Designing a minibinder against a Rotaria NADAR domain

The site on this NADAR domain-containing protein from Rotaria sp. Silwood1 posed a mixed chemical problem. Aromatic and aliphatic side chains lay among charged and polar groups, so a binder had to cover an oily surface while accommodating its hydrogen-bonding neighbours. Nothing was measured experimentally: all structures and binding effects were computational predictions.

Target sequence: MEEDSLYFYHHNDSFGEFSNLYPSPIELDGHTWPTTEHYFQAQKFISDETHFHNVLQLPKPIEALFYSRKHQSAVRSDWAQMKDGIMLKACMAKFKQHLWLQ

Starting binder sequence: MSESSVKSLAKKYIEEFKKLIKNLSPERQKSLIEMFEEAGDVAIEKLERRAEAGRLRGGLSFEEALEIVFRKLAQEFYNYAINN

Backbone model:
Amino acid sequence: MEEDSLYFYHHNDSFGEFSNLYPSPIELDGHTWPTTEHYFQAQKFISDETHFHNVLQLPKPIEALFYSRKHQSAVRSDWAQMKDGIMLKACMAKFKQHLWLQ
Amino acid sequence: MSESSVKSLAKKYIEEFKKLIKNLSPERQKSLIEMFEEAGDVAIEKLERRAEAGRLRGGLSFEEALEIVFRKLAQEFYNYAINN
Repeated sequence: MEEDSLYFYHHNDSFGEFSNLYPSPIELDGHTWPTTEHYFQAQKFISDETHFHNVLQLPKPIEALFYSRKHQSAVRSDWAQMKDGIMLKACMAKFKQHLWLQ
Repeated sequence: MSESSVKSLAKKYIEEFKKLIKNLSPERQKSLIEMFEEAGDVAIEKLERRAEAGRLRGGLSFEEALEIVFRKLAQEFYNYAINN
């Protein structure tokens, strides 16, 4: 269990790019996001430019998660309906853009 | 590995993922299956390109690499689903 989690966070590990916490920057929606987690959490604040920008600038993906939990009252009202599509979009961007290493 | 063999193996992992998430609402299951299938298609494409270029991680067969990737995707999407 712990070994599987650690395995996902190791950037030198084979196929680590499939983890949301892997430091694989993505270009999406006019910004460079440090991880898919940053992108996902920032989308919660699409109508709140201050929160959105604060998430974008956080150095670690876990901080983006904690930020959104701290500011739940500012999360977009349609989040439940949008979250899966947003996660899919972020994952697909990561997978396609990681080809630049080839 | 033949395209037919890859599709058969991918179908196996998709069915395993479906079993993993069957306690979620039908709406969430539909979304997650779509996510898994689309991510799986891209992963297959990238693994095929690496195999053709001789760039699979040393010692791994294509089938072994595919298994590792699909299990990571299943774990990642399941963890996403239970936390969101």

The 84-residue binder laid its second and third helices across the target's Phe15, Phe18, Met87, Leu88 and Phe95. Each mutant was made from the working design, the best so far, and compared with it. All substitutions were in the binder.

The first mutant combined Glu38 to Asp, Ala43 to Pro and Gln75 to Leu, and predicted binding showed a large loss. Glu38 had rested on target Leu88 and Ala43 on target Phe18, while Gln75 had no stable partner. The mutant could not be placed reliably. Proline may have disrupted the second helix, but its effect was not isolated.

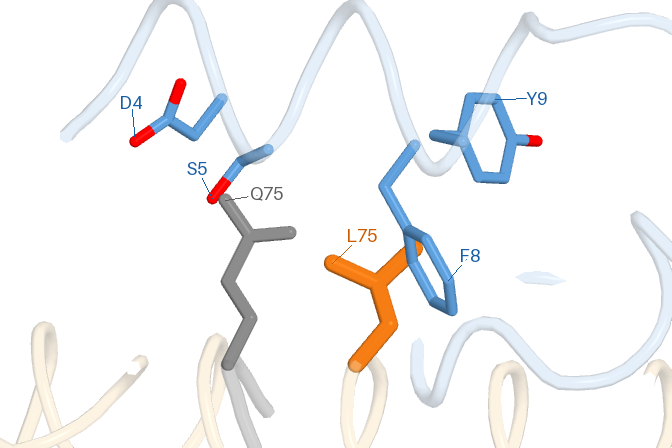
Gln75 to Leu near target Phe8 and Tyr9, with the old side chain gray, the new one orange and target residues blue. These views use one predicted model apiece and draw its polar contacts as dashes; only those that persist from model to model count as bonds in the text.

Arg50 to Lys was computationally indistinguishable from the working design. The binder shifted, and the second-helix arginine's salt bridge to target Glu17 gave way to glancing contact with target Leu99 and Leu101. The bridge therefore seemed dispensable.

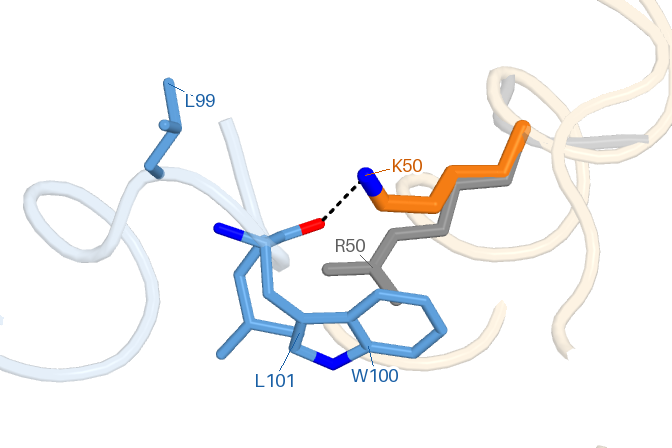
Arg50 to Lys near target Leu99, Trp100 and Leu101, with the old binder overlaid on the new pose.

With Lys46 to Ile, the complex was predicted to bind far more tightly. This second-helix lysine had touched target Phe95 and Leu99 and hydrogen-bonded to the Phe95 backbone. Isoleucine gave up that bond but added target Phe18 and Trp100, and binder Val42, Glu45 and Arg49 also met Trp100. A branched hydrocarbon probably suited this aromatic cluster better than a charged amine. This became the working design.

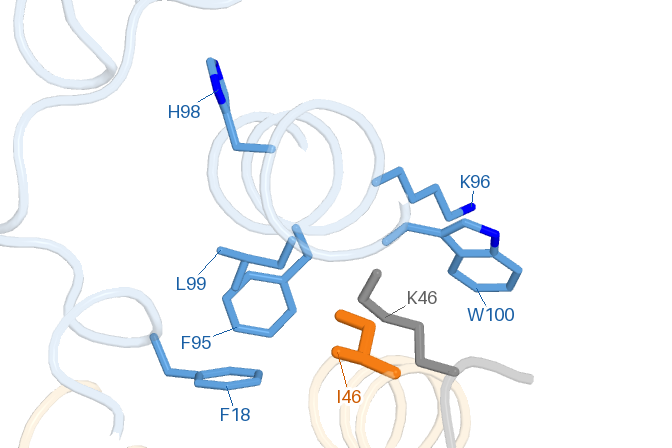
Lys46 to Ile among target Phe18, Phe95, Leu99 and Trp100.

Glu67 to Tyr with Phe77 to Ile, both in the third helix, gave a complex expected to be looser. Position 67 had no lasting target contact in either form. Isoleucine lost the phenylalanine's contact with target Cys91, and binder Met35 left target Leu88, suggesting that shorter reach at 77 was costly.

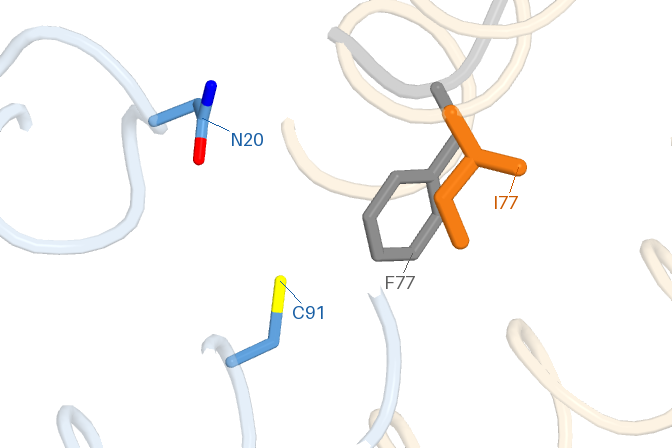
Phe77 to Ile near target Asn20 and Cys91.

Lys72 to His produced a loss in predicted binding. From the third helix, lysine had lain against target Asn12 and Phe15 and hydrogen-bonded to the Asn12 backbone. Histidine only grazed Phe15, and binder Phe77 lost target Cys91. The short ring probably could not replace a flexible chain with a polar tip.

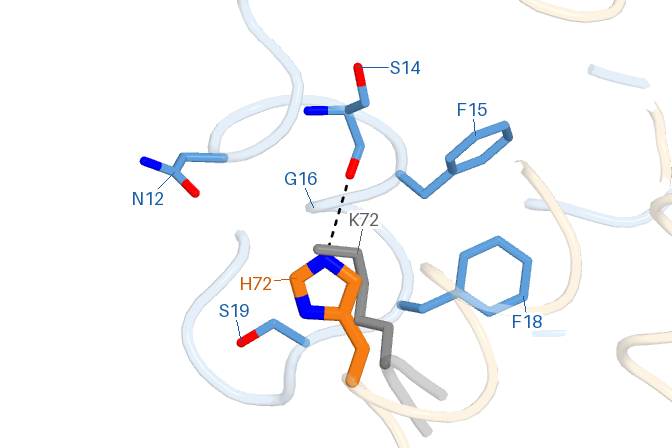
Lys72 to His near target Asn12, Ser14 and Phe15.

Ala39 to Leu with Glu67 to Asp proved superior in the predictions. In the second helix, alanine had scarcely reached target Met92 and Phe95, whereas leucine nestled against both, along with Leu88 and Cys91. Position 67 stayed off the interface, so filling this hydrophobic hollow was the likelier cause, although it was not tested alone. Both substitutions were carried forward.

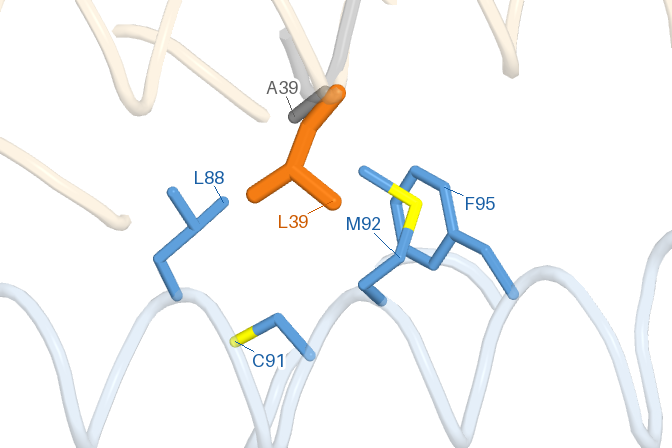
Ala39 to Leu among target Leu88, Cys91, Met92 and Phe95.

The mutant with Tyr13 to Phe, Ile14 to Val and Leu73 to Ile was predicted to bind about as tightly as the working design. The first-helix positions, 13 and 14, had no persistent target contacts. In the third helix, isoleucine kept the leucine's contact with target Phe95, as might be expected of a similar hydrocarbon.

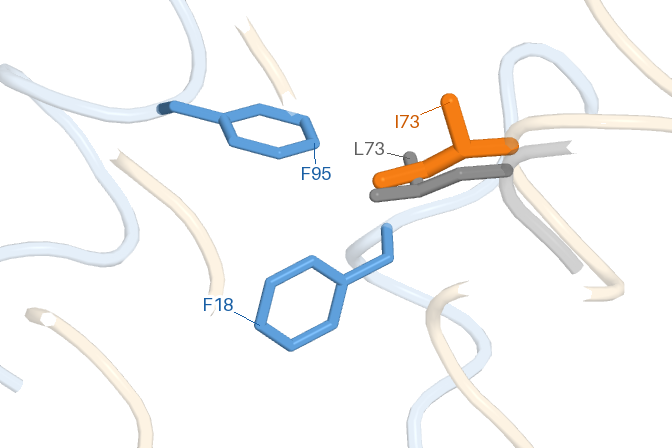
Leu73 to Ile beside target Phe18 and Phe95.

Pairing Glu34 to Lys with Leu73 to Ile likely made no difference to modelled binding. Position 34, in the second helix, engaged no target residue with either charge, and Ile73 again met target Phe95. Binder Leu47 and Arg50 gained target Phe18 while binder Leu39 lost target Leu88, changes that may have offset each other.

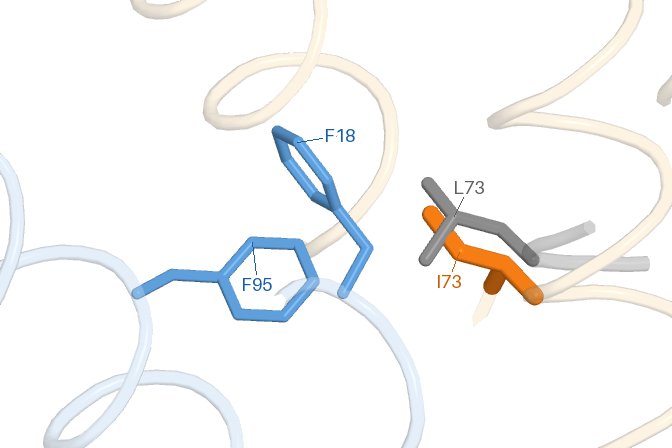
Leu73 to Ile near target Phe18 and Phe95.

Ser31 to Gln, Met35 to Ile and Gly40 to Ala, all in the second helix, brought a large loss in predicted binding. Serine had hydrogen-bonded to target Asp84, which glutamine merely brushed. Ile35 kept target Asp84 and Leu88 but lost Met87, and position 40 remained without a partner. Binder Tyr80 also lost its packing against Asp84. Disturbance around this aspartate was a plausible cause.

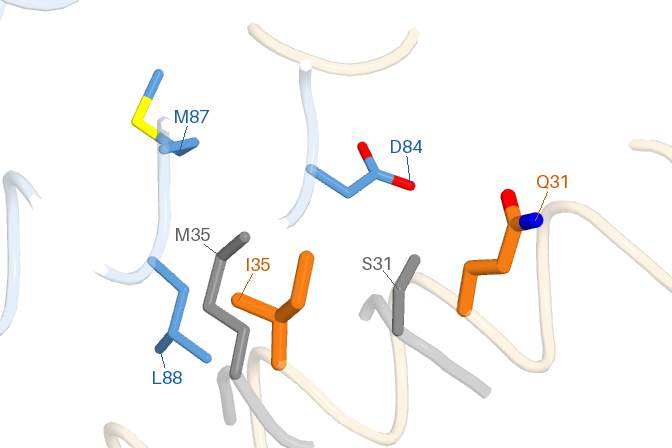
Met35 to Ile and Ser31 to Gln near target Asp84, Met87 and Leu88.

Glu38 to Asn could not be told apart from the working design in predicted binding. Glutamate had leaned on target Leu88, while the shorter, neutral asparagine only skimmed Leu88 and Met92. Neither the charge nor that contact appeared essential.

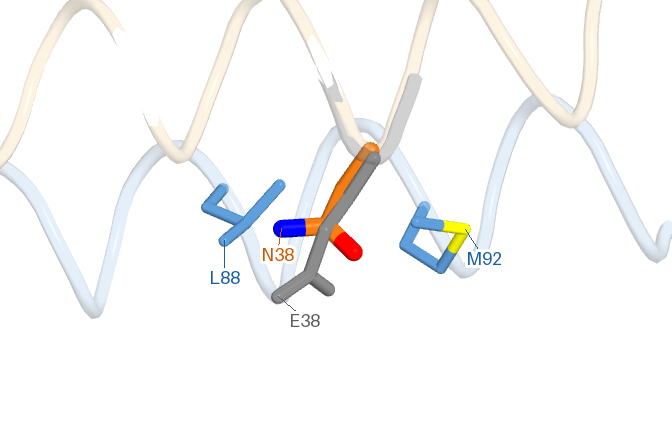
Glu38 to Asn beside target Leu88 and Met92.

With Leu60 to Trp and Tyr80 to Glu, the complex was predicted to bind less tightly. The loop tryptophan kept target Phe15 and added a hydrogen bond to target Ser14. In the third helix, Tyr80 had touched target Phe40, Asp84 and Met87 and hydrogen-bonded to Asp84 and the Lys83 backbone. Glutamate lost those bonds and sat near the like-charged target Glu37, which probably outweighed any benefit from the loop.

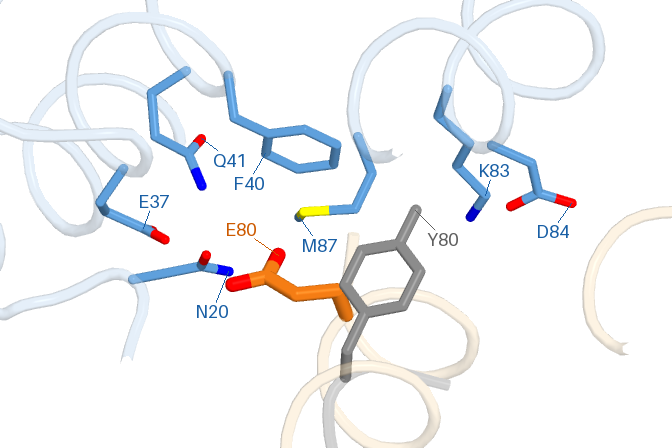
Tyr80 to Glu near target Glu37, Phe40, Lys83, Asp84 and Met87.

Ala74 to Ile gave a complex expected to be much the same. Neither side chain at this third-helix position engaged the target, so the added bulk presumably had nothing to bind.

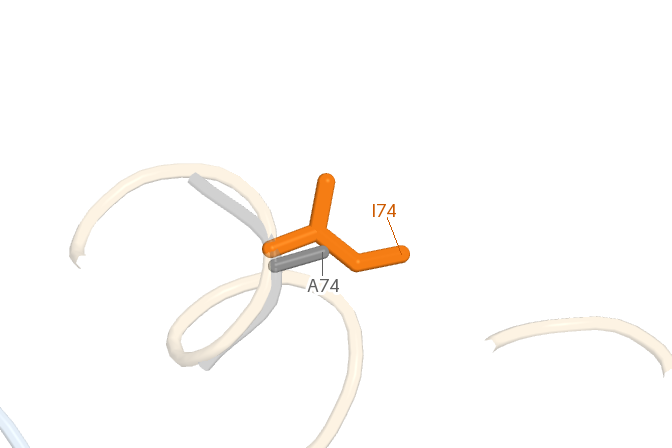
Ala74 to Ile, with no target residue close enough to be drawn.

Combining Glu38 to Asp, Ile46 to Tyr and Tyr80 to Leu caused a large drop in predicted binding. No dependable placement emerged to show what replaced the old contacts with target Leu88, the Phe95 cluster and Asp84. Tyrosine may have crowded the cluster, and leucine lacked a hydroxyl for Asp84, but the effects could not be separated.

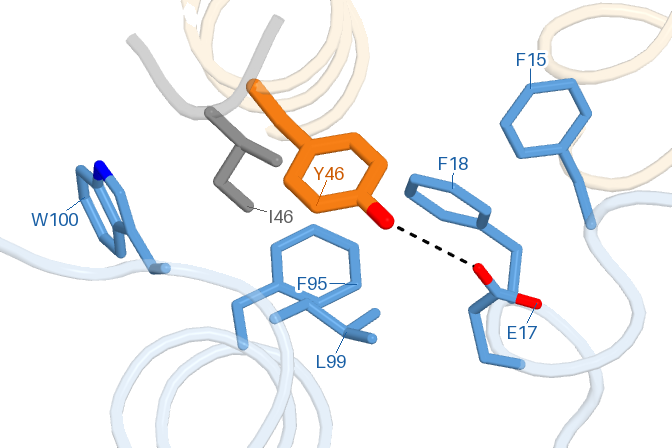
Ile46 to Tyr among target Phe18, Phe95, Leu99 and Trp100.

Arg28 to Lys with Arg49 to Pro was computed to be inferior. Arg28 had formed a salt bridge with target Asp84, despite lying near target Lys83, and Arg49 had rested on target Trp100. Neither replacement held a contact, and the binder shifted. The lost interactions or proline strain in the second helix could have been responsible.

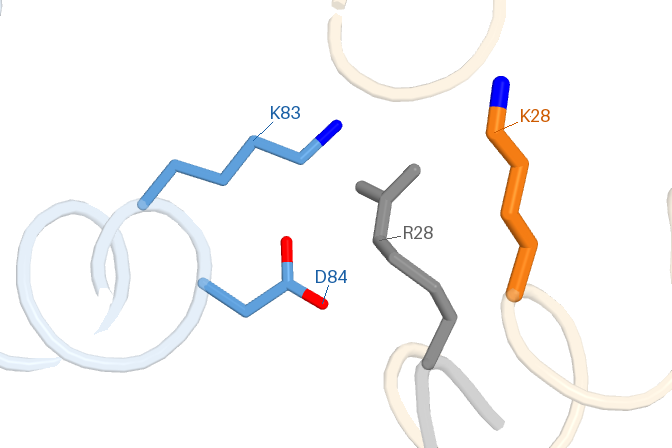
Arg28 to Lys near target Lys83 and Asp84.

With Glu34 to Lys, Met35 to Ile and Arg57 to Pro, the complex was predicted to bind more tightly. Lys34 now lay on target Leu88. Ile35 again lost target Met87, but binder Phe77 picked it up. In the loop, proline traded arginine's hydrogen bond to target Ser14 for contact with Phe15, a reasonable partner for its nonpolar ring. Lys34 and Ile35 had each appeared in mutants that did not improve, so the proline or the combination may have mattered. All three were carried forward.

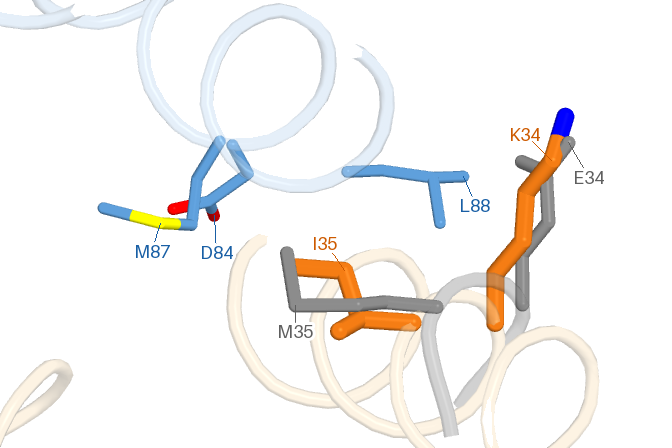
Met35 to Ile and Glu34 to Lys near target Asp84, Met87 and Leu88.

Ser31 to Asp with Tyr80 to Leu gave a complex expected to be far looser. Both original residues had hydrogen-bonded to target Asp84. Asp31 instead brought a like charge beside it, and Leu80 retained only target Met87. Repulsion and lost hydrogen bonds probably both contributed.

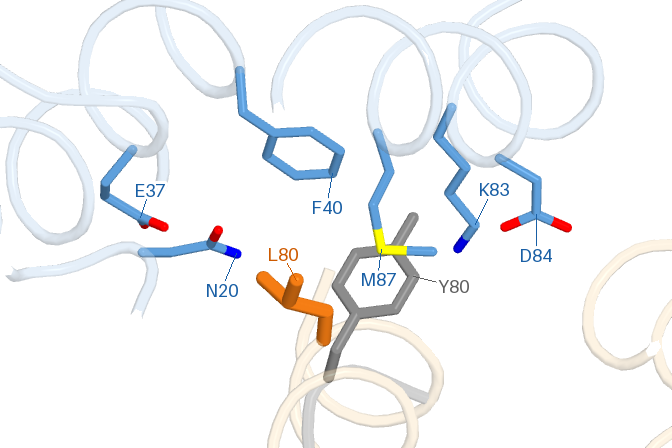
Tyr80 to Leu near target Phe40, Lys83, Asp84 and Met87.

The best design overall carried Glu34 to Lys, Met35 to Ile, Ala39 to Leu, Lys46 to Ile, Arg57 to Pro and Glu67 to Asp. Its interface was modelled with confidence, and its predicted binding was far better than the starting binder's.

Final binder sequence: MSESSVKSLAKKYIEEFKKLIKNLSPERQKSLIKIFEELGDVAIEILERRAEAGRLPGGLSFEEALDIVFRKLAQEFYNYAINN

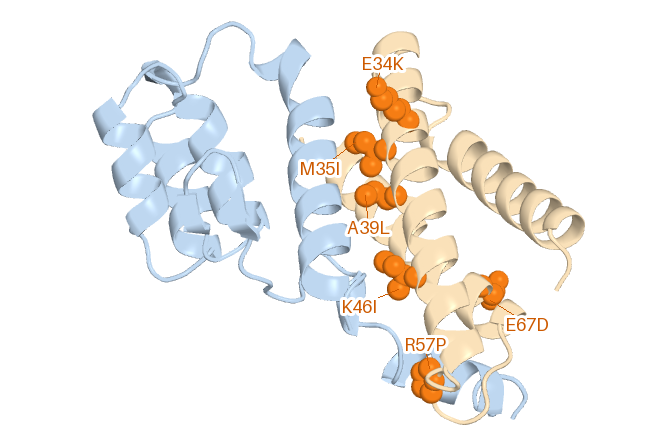
The final complex, with the target pale blue, the binder pale orange and side chains that differ from the start as orange spheres.

Overall, the predictions favored medium-sized aliphatic side chains on the target's hydrophobic patch. The clearest case was binder Ile46 against target Phe18, Phe95, Leu99 and Trp100, followed by binder Leu39 against target Leu88, Cys91, Met92 and Phe95. They also favored keeping long side chains at binder Lys72, across target Phe15, and Phe77, by target Cys91. Around target Asp84, they favored hydrogen-bond donors: binder Arg28, a small Ser31 and the aromatic Tyr80, although none was varied alone. Binder positions 38, 50, 73 and 74 tolerated the replacements Asn, Lys, Ile and Ile, respectively.

The predictions argued against acidic residues at binder positions 31 and 80, near the target's own carboxylates, and against histidine at 72. Proline appeared in an improved mutant when placed in the loop at 57, but within the second helix it appeared only in mutants with weaker predicted binding.